The target is the toxin Doc.

Target sequence: MTHYLTLPEVLNLAERLRTSEVRDYGLLDSALARPQSSVFGQDAYPDIWEKAAALMESLARNHGLVDGNKRIAWYATWVFLHMNGHPLDAAFDVDEAERFVLDVCQGALDVPKIAAQLPKFAR

Starting nanobody, numbered sequentially rather than by an antibody scheme: EVQLVESGGGLVQAGGSLRLSCAASGSSFSSSIMRWYRQAPGKQRELVASISSGGRTDYVDSVKGRFTISRDNAENTLYLQMNSLKPEDTAVYYCWDSGGWYSDNDYWGQGTQVTVSS

The two are predicted to dock like this:
């Protein structure tokens, strides 16, 4: 059973990251709903890494917050992955993560490419 | 708040060298990806070189082996050593700061002119 992030949980996380000013609640809701999307009654993102990638892409690019969309995209994605049995490696390569988050925010990576890269930061 | 000031441009003959500097203030320089871009007259701005916060570098193919990007985190300064310069390297060179982890905004310097005569 997949555990999904809720809007209150993401807003709480944004508050802890000191970036809780919301530009558009609807864009945040849309980003949080995307991993649960279905097409013809089937999951649009059946793989947990693709679910995480869809979440990350939407949080990074929808700009639902006034600022801190890079931070929320990274940390909310790893909260989601942790809830589903894939914790972030405490020793992850910070340089790679910084470049990866930048690429996601700039639209250089689509969902399949984001999903392919996320596991390399997992424990 | 973040200010980037490029210097070191000028006129040089083909085959010569220049060293560009970018002094950063008001930024989290040591935690940001930094880049050099350039724009020739009538062309779009293009990436030249990139350096991660940890010092990992990447270059566009046309400058590999000739240009070296580096950073001095103690002085908040980004460098571009340009060797074996060619007329096609003529452009305004811009410093770029990703804004690092703590800002969604990126930042640009005002640019420094490099002119390479044949």

All structures and outcomes here are computed, not measured, with each effect judged by comparing predicted interfaces.

## Step 1: Trp101 and Tyr102

What happens when the nanobody's CDR3 loop takes Trp101Tyr and Tyr102Val? It is predicted to bind far more weakly. Trp101 lies against the target's Arg71, Trp74 and Val101, and Tyr102 against Arg71. Both replacements are smaller and may cover this helical patch poorly, but the variant has no reliable pose to confirm that.

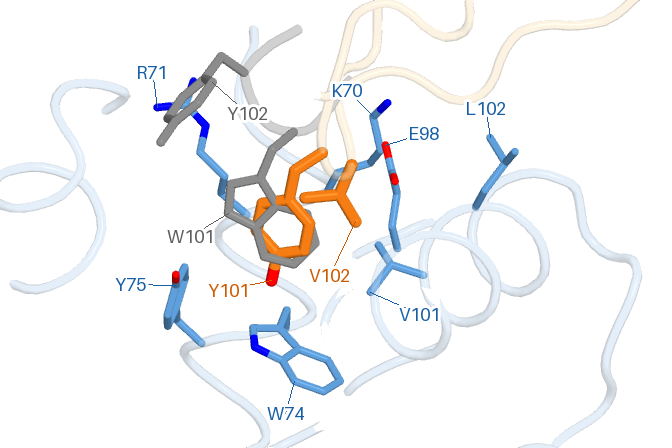
Trp101Tyr and Tyr102Val overlaid on the earlier pose near Doc's Arg71, Trp74 and Val101, with old side chains gray, new ones orange and target residues blue. The close-ups each come from a single predicted structure, whose polar contacts are dashed; the text follows the consensus of the predictions, so the two can differ.

## Step 2: Gly54 and Gly55

How do Gly54Asn and Gly55Tyr fare in CDR2? They are expected to hurt badly. Gly54 hydrogen-bonds through its backbone to Doc's Asp95, while Gly55 has no steady contact. The variant cannot be placed with confidence; perhaps losing both flexible glycines strains the loop.

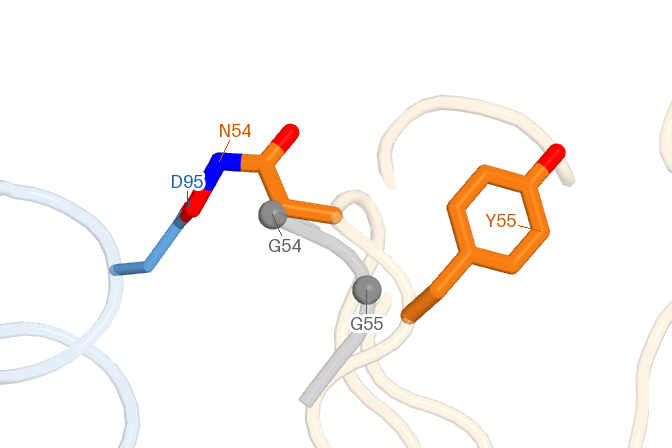
Gly54Asn and Gly55Tyr with the target's Asp95.

## Step 3: Tyr102 and Asp104

What about Tyr102Phe with Asp104Leu? This CDR3 pair is predicted to impair binding severely. Despite the nearby negative charge of Doc's Asp67, Asp104 hydrogen-bonds along the target from Asp67 to Lys70. Leucine's side chain cannot form such bonds, a likelier cause than Tyr102 losing its hydroxyl, though the new pose is too uncertain to tell.

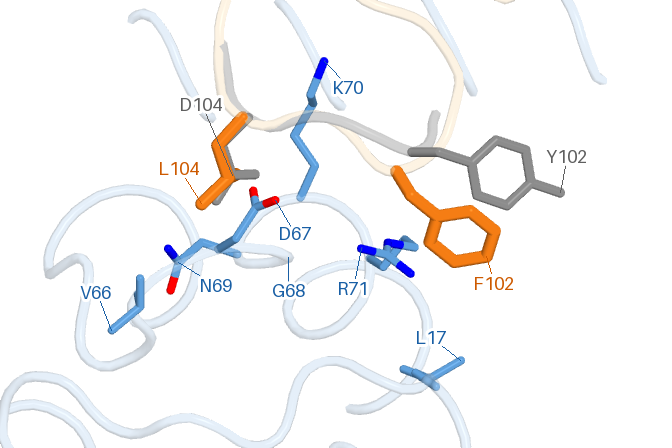
Asp104Leu and Tyr102Phe overlaid on the earlier pose, with Doc's Asp67 through Arg71.

## Step 4: Ile33 and Ser53

Where do Ile33Arg in CDR1 and Ser53Tyr in CDR2 lead? To a design expected to be a much weaker binder. Ile33 rests on Doc's Glu98 and Leu102, and Ser53 hydrogen-bonds to Glu98. No dependable pose emerges, but the larger side chains may crowd this helix.

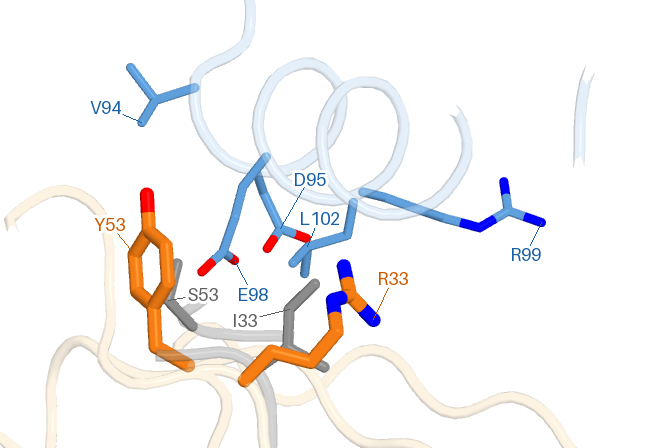
Ile33Arg and Ser53Tyr near the target's Asp95, Glu98 and Leu102.

## Step 5: Trp101 and Ser103

Do Trp101Leu and Ser103Tyr suit CDR3? Predicted binding is far weaker, and the docking is uncertain. Leucine offers less surface than tryptophan to Doc's Arg71, Trp74 and Val101. Tyrosine adds bulk where Ser103's backbone bonds to the target's Lys70. Either could be responsible.

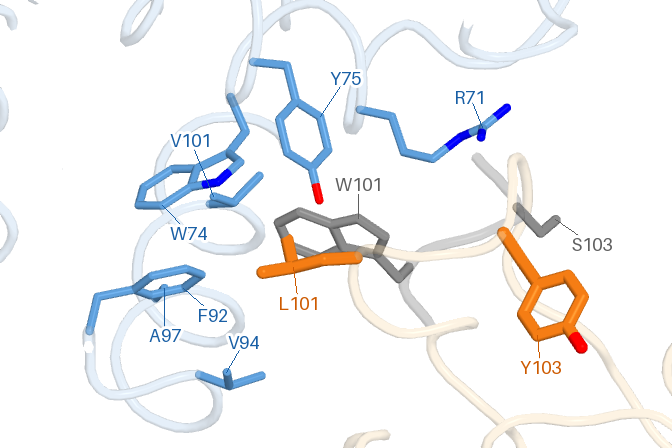
Trp101Leu and Ser103Tyr with Doc's Arg71, Trp74 and Val101.

## Step 6: Ile33 and Arg56

What if Ile33Arg comes with Arg56Gln in CDR2? Binding is predicted to be greatly impaired. Arg56 forms a salt bridge with Doc's Asp93 and leans on Asp95, and glutamine lacks that charge. Neither Ile33Arg variant settles into a credible pose, hinting that a charged group sits poorly beside the target's Leu102.

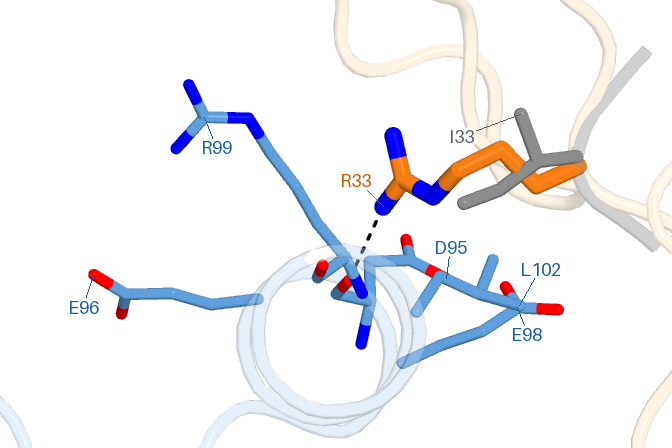
Ile33Arg near the target's Glu98, Arg99 and Leu102.

## Step 7: Ser98 and Ser103

And Ser98Thr with Ser103Val in CDR3? These are expected to hurt considerably. Both serines use their backbones to hydrogen-bond to Doc's Lys70. Branched side chains might shift that backbone, although the modelled complex is too doubtful to show it.

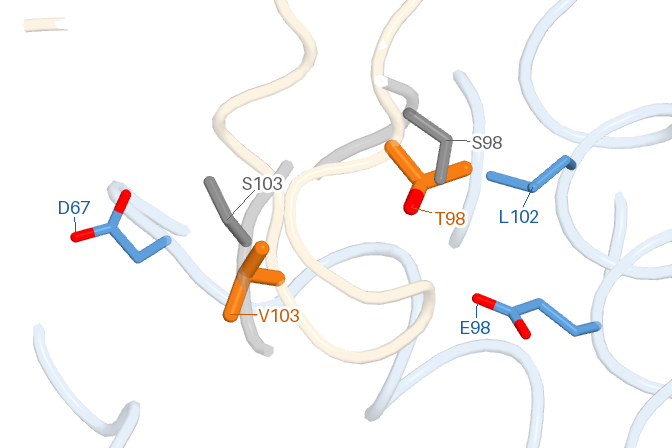
Ser98Thr and Ser103Val with Doc's Asp67, Glu98 and Leu102.

## Step 8: Tyr102 and Asp104

How does Tyr102Phe do alongside Asp104Glu? The nanobody is predicted to bind much more weakly, with no trustworthy pose. Glutamate keeps the charge but is longer, so it may overshoot Asp104's partners, Doc's Gly68, Asn69 and Lys70. Tyr102Phe is shared with step 3, however, and could contribute to both results.

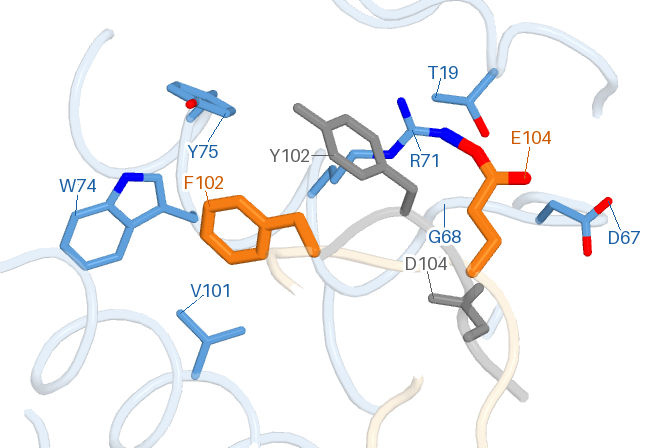
Asp104Glu and Tyr102Phe near the target's Asp67, Gly68 and Arg71.

## Step 9: Arg35 and Ser98

What follows from Arg35Trp in CDR1 and Ser98Ile in CDR3? A far weaker binder is expected. Arg35 sits near Doc's like-charged Arg99, so removing its charge could ease repulsion. Yet a bulky ring, or isoleucine where Ser98's backbone meets the target's Lys70, may cost more. The variant's placement is unresolved.

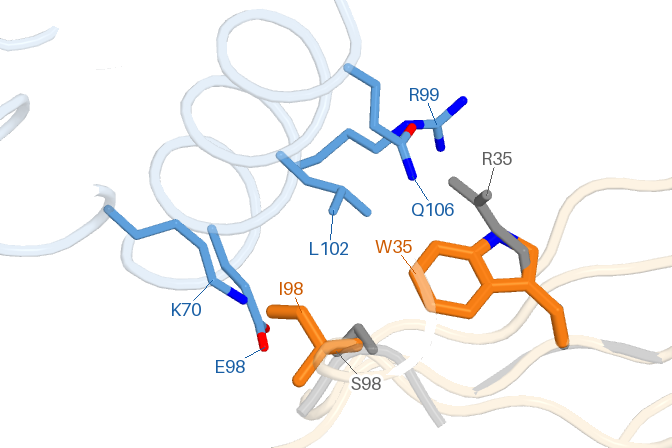
Ser98Ile and Arg35Trp overlaid on the earlier pose, with Doc's Lys70, Arg99 and Leu102.

## Step 10: Ser98 and Tyr102

What do Ser98Leu and Tyr102Glu do in CDR3? They are predicted to impair binding sharply, leaving no convincing pose. Glutamate removes the ring lying against Doc's Arg71. Meanwhile, every larger residue tried at the binder's position 98 accompanies a steep loss, suggesting little room there.

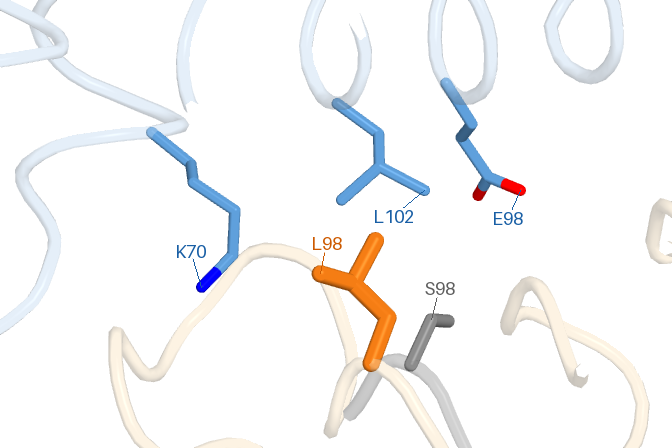
Ser98Leu near the target's Lys70, Glu98 and Leu102.

## Step 11: Arg56 and Tyr102

What if Tyr102Glu is paired with Arg56Asn? Predicted binding is about the same as for the running best, still the starting design, so neither is kept. Asn56 trades the salt bridge with Doc's Asp93 for a hydrogen bond to Asp95, and Glu102 only grazes Asp67 and Arg71. The bridge and the ring both look dispensable, which points suspicion at Ser98Leu in step 10.

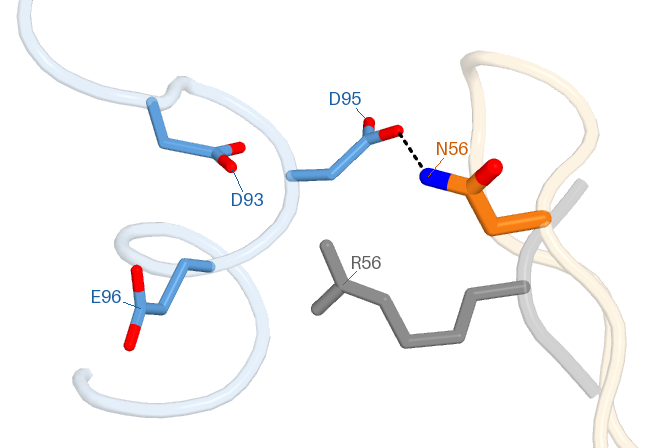
Arg56Asn with Doc's Asp93, Asp95 and Glu96.

## Step 12: Gly54 and Trp101

How about Gly54Thr with Trp101Phe? The design is expected to be a weaker binder. Thr54 touches and hydrogen-bonds to Doc's Asp95. Phe101 keeps the target's Val101, reaches Ala97 and Glu98, and bonds to Arg71 through its backbone, but no longer lies against Arg71 and Trp74. Losing that coverage plausibly outweighs the gains.

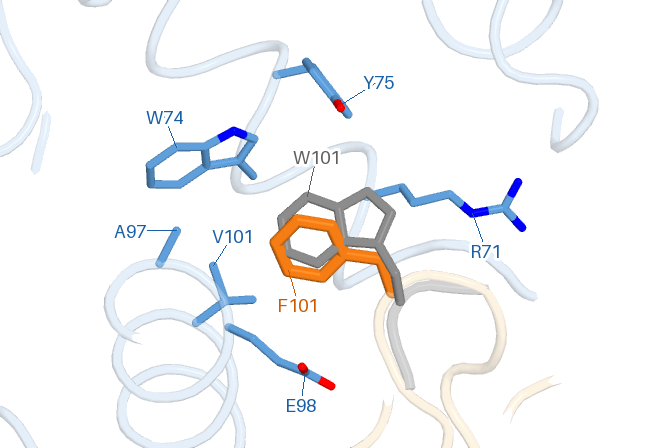
Trp101Phe near the target's Arg71, Trp74, Ala97 and Val101.

## Step 13: Ser31 and Gly54

Do Ser31Arg in CDR1 and Gly54His shift the balance? Binding is predicted to be essentially unchanged, and the running best stands. Arg31, like the serine, only brushes Doc's Glu98. His54 rests against Asp95 and hydrogen-bonds to it, so the binder's position 54 apparently need not be glycine.

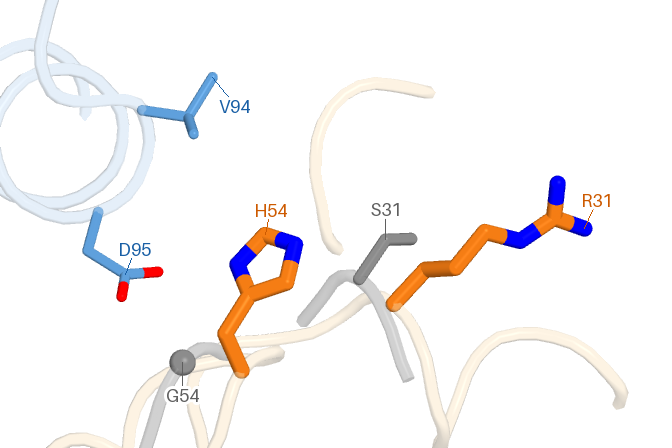
Gly54His and Ser31Arg with Doc's Val94 and Asp95.

## Step 14: Ser53 and Tyr102

What comes of Ser53Ala with Tyr102Glu? The design is predicted to bind far more tightly and becomes the running best. Ala53 gives up serine's hydrogen bond to Doc's Glu98, and its backbone bonds to Asp95 instead. Arg56 gains contact with the target's Glu96, while Ser52 stops resting on Asp95. Glu102 has only faint contact with Asp67 and Arg71, though its charge may suit the arginine. The smaller alanine may let CDR2 settle differently, but neither change is tested alone.

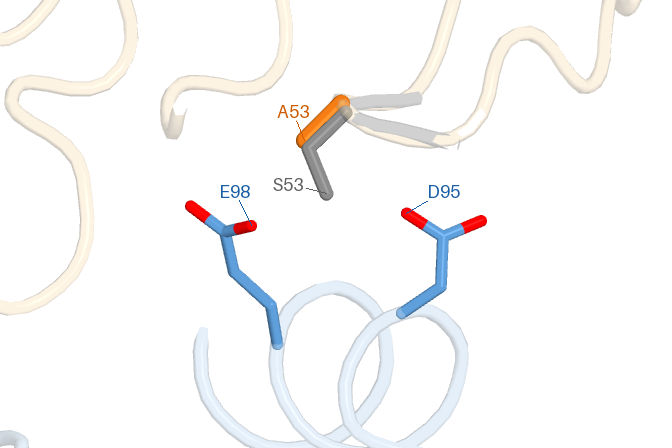
Ser53Ala beside the target's Asp95 and Glu98.

## Step 15: Ser52 and Ser103

On that background, what do Ser52Leu and Ser103Thr bring? They are predicted to improve binding, and both join the running best. Leu52 exchanges a hydrogen bond to Doc's Asp95 for packing against Asp95 and Arg99, whose carbon atoms can suit a nonpolar neighbour. Thr103 keeps the backbone bond to Lys70 and adds a hydrogen bond to Asp67. These gains seem to outweigh losing Ala53's bond to Asp95 and the salt bridge from the binder's Asp58 to Arg99.

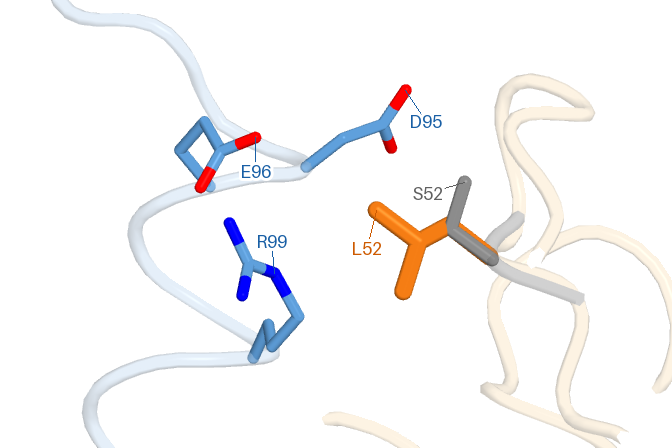
Ser52Leu with Doc's Asp95, Glu96 and Arg99.

## Step 16: Ala53 and Gly100

How does the running best respond to Ala53Lys and Gly100Phe? They are expected to hurt greatly. Ala53 now just skims Doc's Asp95 and Glu98, while Gly100's backbone bonds to Lys70. Lysine could complement those acids, but either large side chain may crowd the interface; no firm pose is available to check.

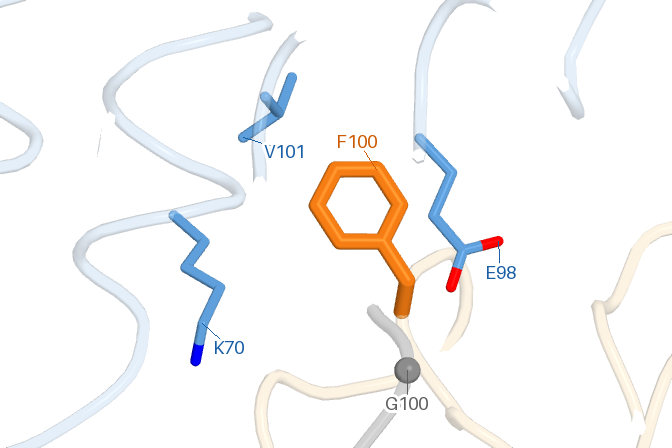
Gly100Phe near the target's Lys70, Glu98 and Val101.

## Step 17: Arg35 and Gly100

What is the effect of Arg35Lys with Gly100Glu? The nanobody is predicted to bind far more weakly, so both are dropped. Where Arg35 has only slight contact, Lys35 forms a salt bridge with Doc's Asp103 and a hydrogen bond to Gln106, and Asp58 regains the target's Arg99. Glu100 keeps its backbone bond to Lys70. However, Ser98 loses its bond to Lys70, and Trp101 loses its backbone bond to Arg71 and its contact with Ala97. Replacing glycine may displace CDR3, costing more than the new bridges supply.

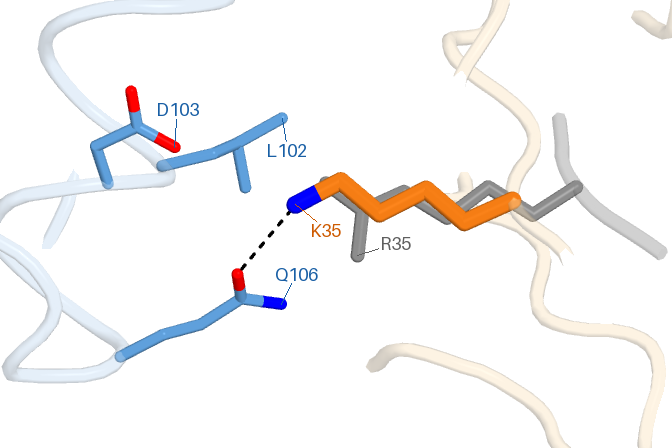
Arg35Lys with Doc's Leu102, Asp103 and Gln106.

## What Doc wants from a binder

Which design comes out ahead? The one from step 15, carrying Ser52Leu, Ser53Ala, Tyr102Glu and Ser103Thr, has a confidently modelled interface and is predicted to bind far more tightly than the start.

Final sequence: EVQLVESGGGLVQAGGSLRLSCAASGSSFSSSIMRWYRQAPGKQRELVASILAGGRTDYVDSVKGRFTISRDNAENTLYLQMNSLKPEDTAVYYCWDSGGWETDNDYWGQGTQVTVSS

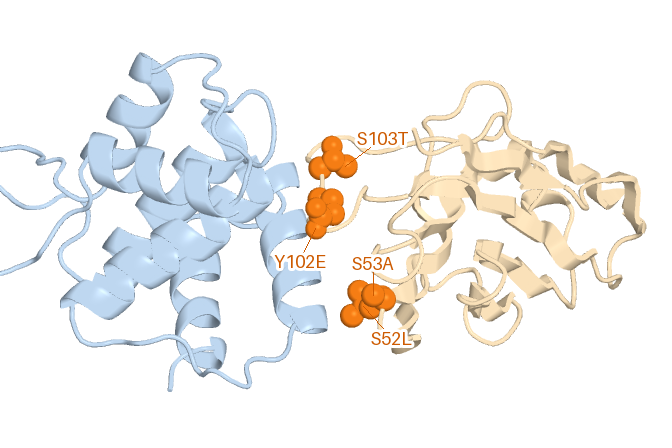
The whole final complex, with Doc pale blue, the nanobody pale orange and side chains that differ from the start as orange spheres.

The predictions favor a CDR3 that hydrogen-bonds along Doc's Asp67 to Arg71, largely through its backbone. That means small residues at Ser98 and Gly100, a small hydroxyl-bearing Thr103 and a short acidic Asp104. Trp101 supplies a broad aromatic surface across the target's Arg71, Trp74, Ala97, Glu98 and Val101, while the neighbouring position accepts Glu102.

Along Doc's helix from Asp95 to Leu102, they favor nonpolar packing by the binder's Ile33, Leu52 and Trp96, with a small Ala53. At the acidic end, Gly54 bonds to the target's Asp95 and Arg56 pairs with Glu96, though both positions tolerate some substitution.

Since all changes come in pairs, these preferences are inferences. The predictions argue against shrinking the binder's Trp101, replacing Asp104, putting arginine at 33, adding bulk at 53, 98 or 100, and gaining salt bridges at the expense of CDR3's backbone bonds.